Target, a transglycosylase from Clostridiaceae (possibly a single domain of it): MKVICDNCKREFEMSQDKLKEKYLGAMYTEVCYECPYCNQKHLVCVMNTKCRKLKRRIKIKSLRKFKNTNDMDKVLADKDIDNIQKEFKKEMNRINGK

Starting binder, a nanobody of 124 residues: QVQLVESGGGSVQAGGSLRLSCAASGSDSSIEAMAWFRQAPGKGREGVAVISDKPHIKDAVKGRFTISQDNAKNTLYLQMNSLKPEDTAMYYCAALSFEFDPFTLRLHLRAAYWGQGTQVTVSS

Predicted structure:
Amino acid sequence: MKVICDNCKREFEMSQDKLKEKYLGAMYTEVCYECPYCNQKHLVCVMNTKCRKLKRRIKIKSLRKFKNTNDMDKVLADKDIDNIQKEFKKEMNRINGK
Amino acid sequence: QVQLVESGGGSVQAGGSLRLSCAASGSDSSIEAMAWFRQAPGKGREGVAVISDKPHIKDAVKGRFTISQDNAKNTLYLQMNSLKPEDTAMYYCAALSFEFDPFTLRLHLRAAYWGQGTQVTVSS
């Protein structure tokens, strides 16, 4: 996905590997990226403790489903996992003002 | 980027043992787990074992196979004991990424990197 840096006005490709998580304390983690041209930090979102716990539950359930399936897409299509994904999205929207 | 190279495959008689190794090089901060998969002739690729903070092993091989890793050497292992002819397959090492999409707010588990595979053949 292409983004324009607010600081230097240069366009660049923002990919999954450029997202960084920074632990700000026991309550919050920020998700951010840096402009490759001017190093300006750009905040994307924050996660609170509830969001981190939900993310961990999704990960653990996904790994547990691995032992009984040969297809990672079937693991992600699991109804119980999808319900936790919806709860995660709801809380993320709440704390990030959406 | 991560590169994965498997070794330790070969031919053994039923009841024998093999230890597979997977050497990892490079880095990717999104990698959360390492896994072994296998693919028998004419069949789909299936998960065998995965390790993150603790191991999870496919029921069909539980008690016979053990997954472990040596973080100092960036190496993943699969110890296979009491091998059976049905264990004959190409065995693959995989690095699993738990990716976050900050725009859709969804989380995805993916095998982000695969090794080339090492053949295990178990004869009667």

The site is largely helical. One stretch of the target runs from Lys55 to Phe66, mixing basic and hydrophobic side chains, and another from Asp82 to Asn96, with strand residues such as Cys45 and Met47 nearby. The nanobody's CDR3 reaches both stretches, while CDR1, CDR2 and the framework lie mainly along the first and the loop after it. Numbering is sequential along each chain, with no antibody scheme, and residues belong to the binder unless assigned to the target.

All structures and outcomes here are computed predictions, with no assay behind them. Each round edits the parent sequence, meaning the best design up to that point.

Round 1 makes Ala33Gly in CDR1 and His108Arg in CDR3, and what they produce is tighter predicted binding. Ala33 only grazes target Leu63, and glycine has no lasting contact. Arg108 rests against target Leu76 as histidine did, while neighboring Arg106 loses its salt bridge to target Asp82. These contacts do not explain the gain. Both edits enter the parent sequence.

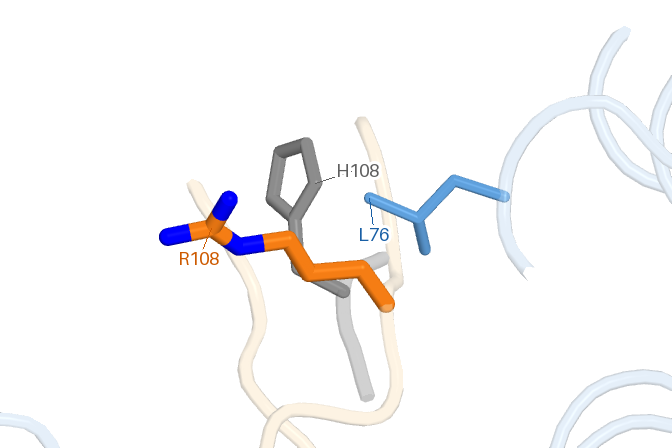
His108Arg beside target Leu76, with the old side chain in gray, the new one in orange and target residues in blue. Only one of the repeated predictions is pictured each time, with dashes for its possible hydrogen bonds; a bond that most other predictions lack is treated as absent in the text.

In round 2, the binder carrying Ser30Asn and Glu32Ala matches the parent sequence in predicted binding. Asn30 replaces a simple contact with a hydrogen bond to the backbone of target Gln16. Ala32 still touches target Lys59 but cannot form glutamate's salt bridge. These CDR1 changes may offset each other, or both may matter little. Neither is kept.

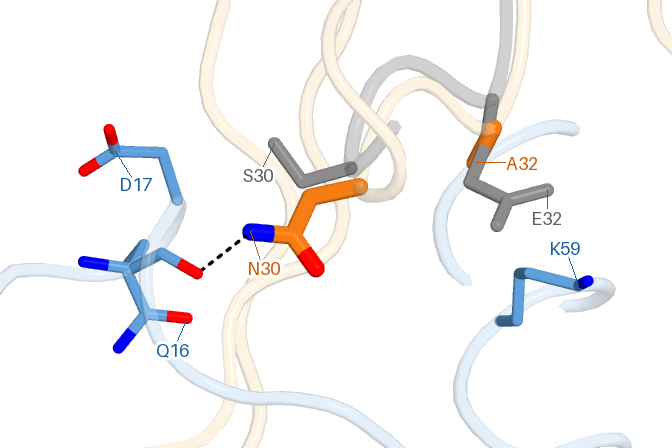
Glu32Ala and Ser30Asn with target Gln16, Asp17 and Lys59.

With Phe103Leu, Thr104Asp and Leu107Trp in place in round 3, the target is predicted to be engaged about as well as before. Position 103 still meets target Met1, and 104 stays marginal. Trp107 keeps leucine's contacts with target Lys55, Ile58 and Phe88 and its backbone hydrogen bond to target Gln85, suggesting room for a large ring. Arg106 regains its salt bridge, but other CDR3 contacts lapse. The parent sequence stands.

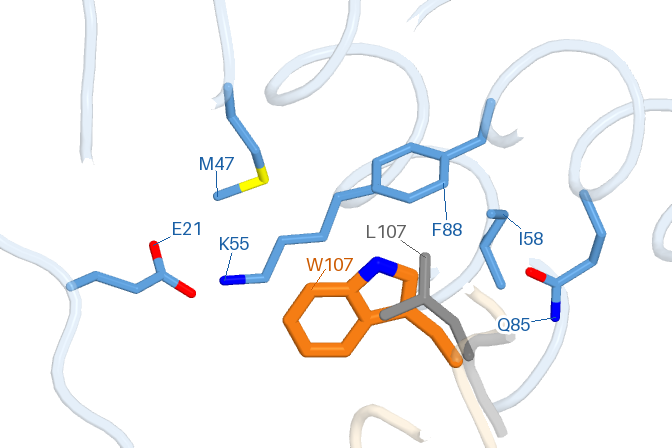
Leu107Trp among target Lys55, Ile58, Gln85 and Phe88.

Introduced in round 4, Asp59Tyr and Leu107Pro produce a loss in predicted binding. Tyr59 in CDR2 gains contact and a hydrogen bond with target Lys67, and Pro107 retains leucine's partners. Elsewhere, however, Leu96 leaves target Phe66 and Phe100 leaves target Met47. Proline's constrained backbone may distort CDR3, though the edits are not tested apart. Both are dropped.

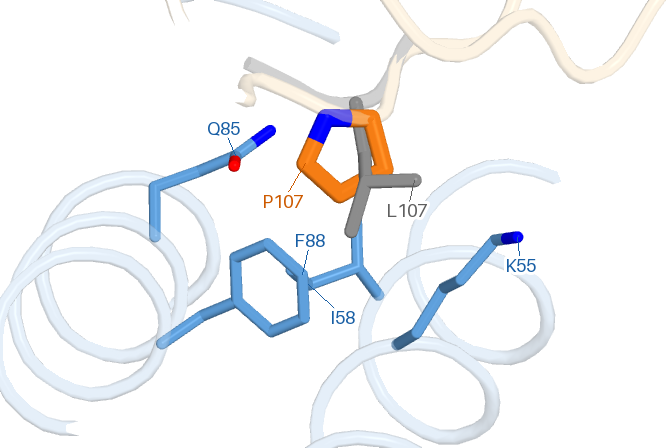
Leu107Pro among target Lys55, Ile58, Gln85 and Phe88.

When it comes to Asp28Lys, Asp59His and Phe100Ala in round 5, predicted binding gets much worse. Lys28 removes a like-charge pairing with target Asp17 without forming a new contact, and position 59 stays peripheral. Ala100 keeps the backbone hydrogen bond to target Gln16 but gives up the ring's contacts with target Val31, Cys45, Met47 and Phe88. Emptying this hydrophobic pocket is the likeliest cause, and the variant is discarded.

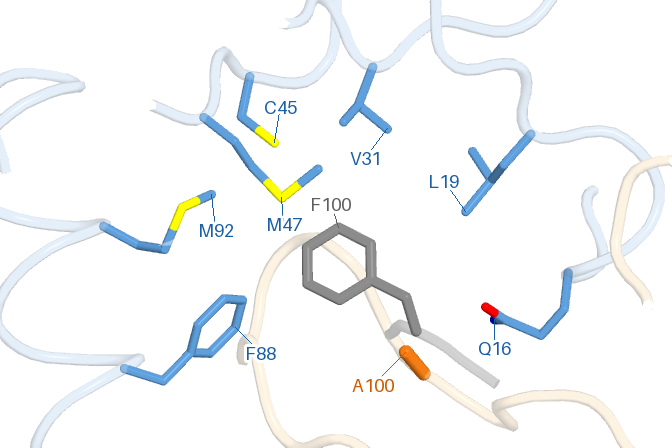
Phe100Ala with target Gln16, Val31, Cys45, Met47 and Phe88.

Against the parent sequence, the Gly33Tyr, Phe98Met and Leu107Glu variant of round 6 loses heavily on predicted affinity. It cannot be placed reliably on the target, so its contacts are unknown. In the parent sequence, Phe98 and Leu107 both lie against target Ile58 and Lys55. Putting a charge into that hydrophobic cluster, removing its ring or adding bulk at 33 could each be responsible. None carries forward.

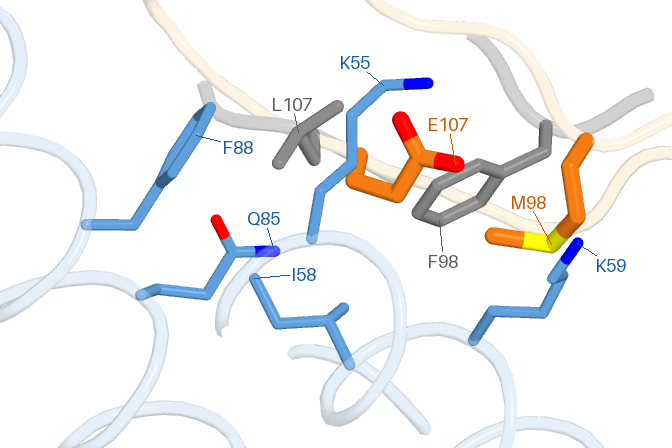
Leu107Glu and Phe98Met with target Lys55, Ile58, Lys59 and Phe88.

Round 7 tries Ser30Arg and Phe98His, which yield weaker predicted binding. Position 30 trades target Gln16 for Asp17. Phe98 spans target Lys55, Ile58 and Lys59, whereas the smaller, more polar histidine reaches only Lys59, and Leu107 also loses target Phe88. A hydrophobic ring probably suits Ile58 and the lysines' long carbon chains better. The edits are set aside.

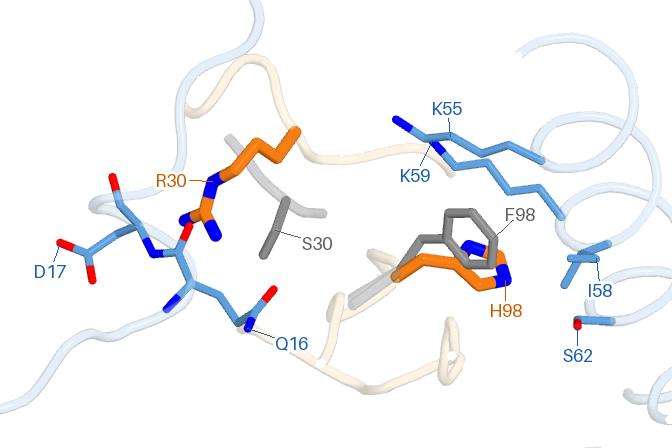
Phe98His and Ser30Arg with target Gln16, Asp17, Lys55, Ile58 and Lys59.

In round 8, the binder carrying Phe103Tyr, Leu105Tyr and Leu107Phe outperforms the parent sequence in predicted binding. Tyr103 and Phe107 keep their predecessors' partners. Leu105 touches target Lys89 and Met92, and tyrosine extends this to target Cys45, Phe88, Asn93 and Lys98. Its ring and hydroxyl plausibly suit a hydrophobic patch with a polar rim. Salt bridges also form from Asp53 to target Arg56 and from Arg106 to target Asp82. No edit can be credited alone, and all three join the parent sequence.

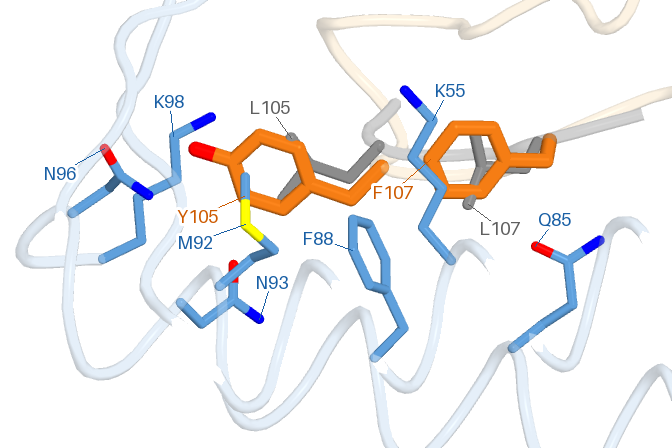
Leu105Tyr and Leu107Phe with target Lys55, Phe88, Met92, Asn93 and Lys98.

With His56Tyr and Lys58Ala in CDR2 in round 9, modelled engagement of the target is about equal to that of the parent sequence. Tyr56 adds target Leu63 to histidine's contacts with target Arg64 and Lys67. Position 58 only skims target Lys67 and Asn68, before and after. The extra contact brings no evident benefit, and the pair is not adopted.

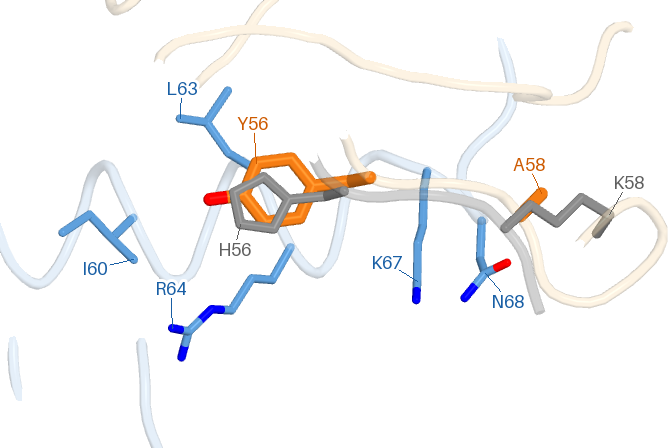
His56Tyr and Lys58Ala with target Leu63, Arg64, Lys67 and Asn68.

Round 10 introduces Lys54Glu along with His56Tyr and Lys58Ala, producing no net change in predicted binding. Positions 56 and 58 behave as in round 9. Glu54 removes the like-charge pairing of Lys54 with target Arg64 but finds no stable partner. That repulsion therefore seems to cost little, and the parent sequence stays.

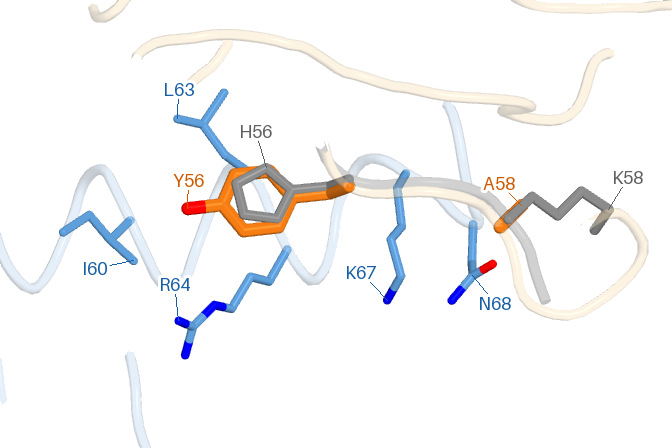
His56Tyr and Lys58Ala beside target Ile60, Leu63, Arg64 and Lys67.

For Leu96Lys, Ser97Ile and Tyr105Glu in round 11, predicted binding gets worse. Lys96 nearly loses leucine's contact with target Phe66, and Ile97 loses serine's faint one with target Gln16. Glu105 touches target Met92 and forms a salt bridge with target Lys98 but gives up the rest of tyrosine's patch. The binder also shifts on the target. The new charge pair apparently cannot replace the lost hydrophobic contact, and the edits are dropped.

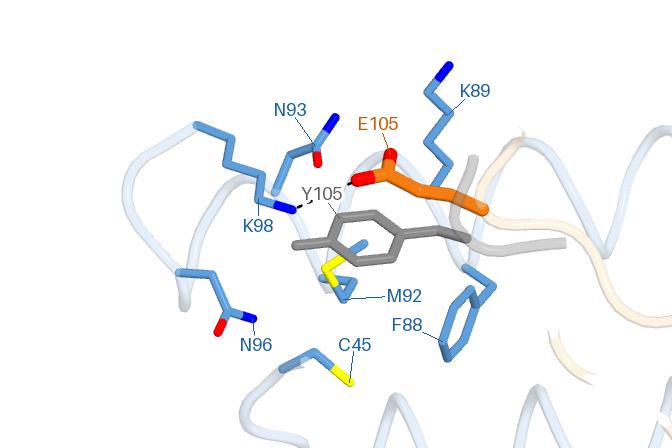
Tyr105Glu with target Cys45, Phe88, Met92 and Lys98.

Against the parent sequence, round 12's Leu96Glu, Ser97Asp and Tyr103Phe variant loses by a wide margin on predicted affinity. No dependable binding arrangement emerges. Phe103 restores a residue that earlier designs accommodate, so suspicion falls on the adjacent acids, one replacing the leucine against target Phe66 and the other near target Gln16 and Asp17. Nothing is kept.

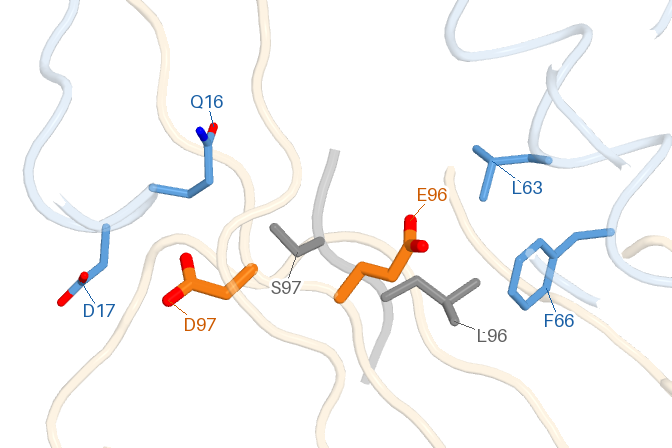
Leu96Glu and Ser97Asp, laid onto the earlier design's pose, with target Gln16, Asp17, Leu63 and Phe66.

What Ser30Asp and Arg108Gly produce in round 13 is weaker predicted binding. Asp30 loosens serine's contact with target Gln16 and brings a negative charge near target Asp17. Gly108 has no side chain to lay against target Leu76, and framework contacts with target Thr69 and Met72 also lapse. Either edit could account for the loss, and both are rejected.

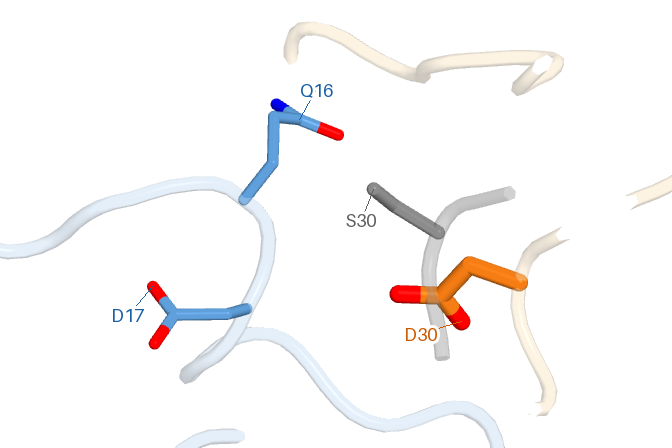
Ser30Asp beside target Gln16 and Asp17.

In round 14, the binder carrying Gly33Ala, His56Tyr and Lys58Ala is predicted to bind about as well as the parent sequence. Ala33 again brushes target Leu63, Tyr56 meets target Leu63 and Arg64, and Ala58 sits clear. Since only position 33 differs from round 9, alanine and glycine look interchangeable here, which points indirectly to Arg108 for the gain in round 1. The parent sequence is unchanged.

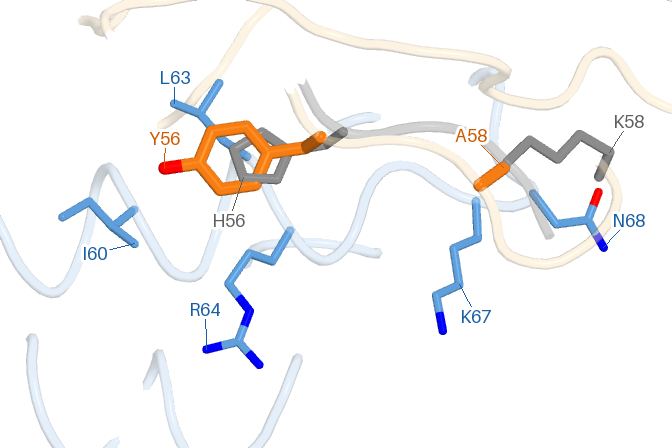
His56Tyr and Lys58Ala near target Leu63, Arg64 and Lys67.

With Phe100Trp and Tyr105Phe in place in round 15, predicted engagement stays level. Trp100 keeps target Cys45 and Phe88 and adds target Val31, Met47, Lys55 and Met92. Phe105 holds the hydrophobic patch but, lacking the hydroxyl, loses target Asn93 and Lys98. Both positions seem to accept another aromatic, though a gain could be masking a loss. Neither edit is retained.

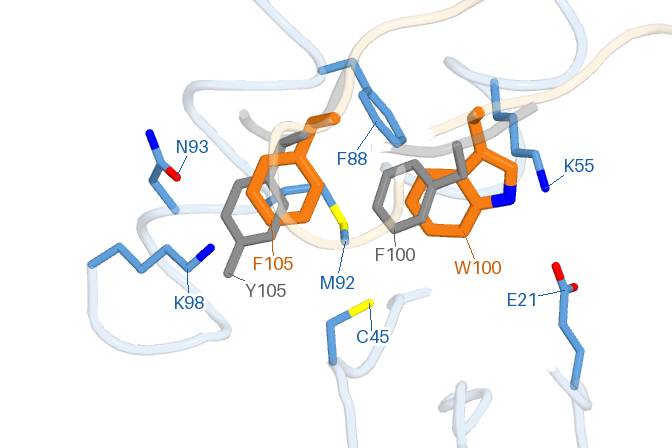
Phe100Trp and Tyr105Phe with target Cys45, Lys55, Phe88, Met92 and Lys98.

Introduced in round 16, Asp53Asn, Phe100Trp and Tyr105Asp produce a large loss in predicted binding. Asn53 forfeits the salt bridge to target Arg56. Trp100 still occupies its pocket, though without target Phe88, and short, charged Asp105 retains only target Lys89. Since Trp100 is tolerated in round 15, the lost ring at 105, the lost salt bridge or both are likelier causes. The variant is discarded.

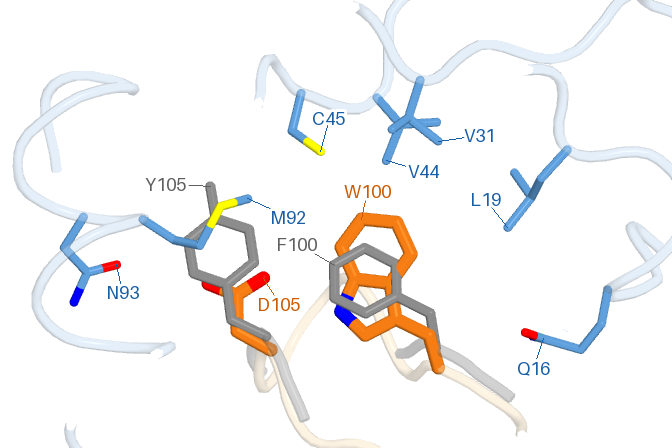
Phe100Trp and Tyr105Asp with target Gln16, Val31, Cys45 and Met92.

As for Phe107Ile and Arg108Gly in round 17, predicted binding gets worse. Ile107 keeps phenylalanine's partners, although Phe98 slips off target Ile58, and Gly108 all but loses target Leu76. Both variants with Gly108 fall behind, suggesting that this position needs a side chain, but the edit is never tested alone. These edits are not carried forward.

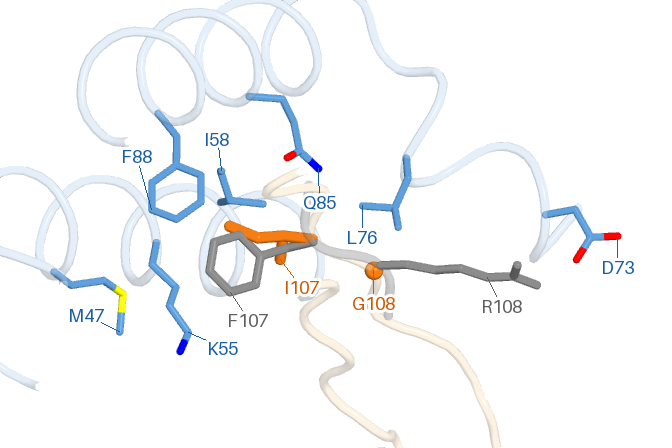
Phe107Ile and Arg108Gly with target Lys55, Ile58, Leu76, Gln85 and Phe88.

The best design overall comes from round 8 and carries Ala33Gly, Phe103Tyr, Leu105Tyr, Leu107Phe and His108Arg. It is predicted to bind far better than the starting nanobody, with moderate confidence in the modelled interface.

Final sequence: QVQLVESGGGSVQAGGSLRLSCAASGSDSSIEGMAWFRQAPGKGREGVAVISDKPHIKDAVKGRFTISQDNAKNTLYLQMNSLKPEDTAMYYCAALSFEFDPYTYRFRLRAAYWGQGTQVTVSS

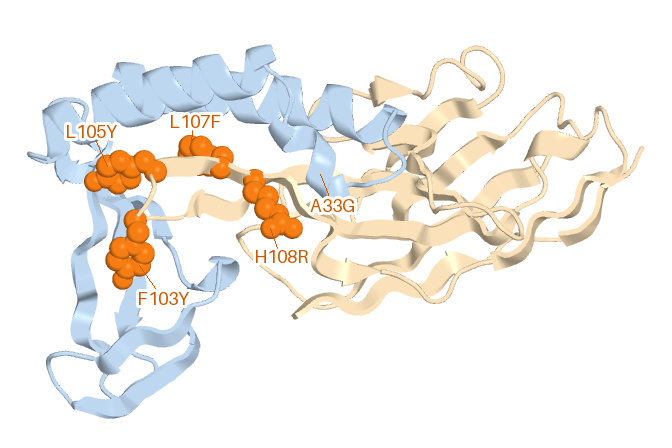
The final complex, with the target in pale blue, the binder in pale orange and side chains that differ from the start as orange spheres.

For this target, the predictions favor a CDR3 rich in large hydrophobic side chains, although that reading rests on grouped edits. They favor an aromatic at 100 for the pocket around target Cys45 and Phe88, and another at 105 to cover target Phe88, Lys89 and Met92. Phe98 and a bulky hydrophobic residue at 107 share target Lys55 and Ile58; phenylalanine, leucine and tryptophan all appear workable at 107. Leu96 suits target Phe66, and Arg108 is the preferred partner for target Leu76. Asp53, paired with target Arg56, is prudent to keep, while positions 54, 56 and 58 look permissive.

The predictions disfavor variants with a charge at 96, an acid at 105 or 107, histidine at 98, proline at 107, or a stripped side chain at 100 or 108. Above all, they favor keeping the target's hydrophobic patches covered over adding contacts or salt bridges around the edge.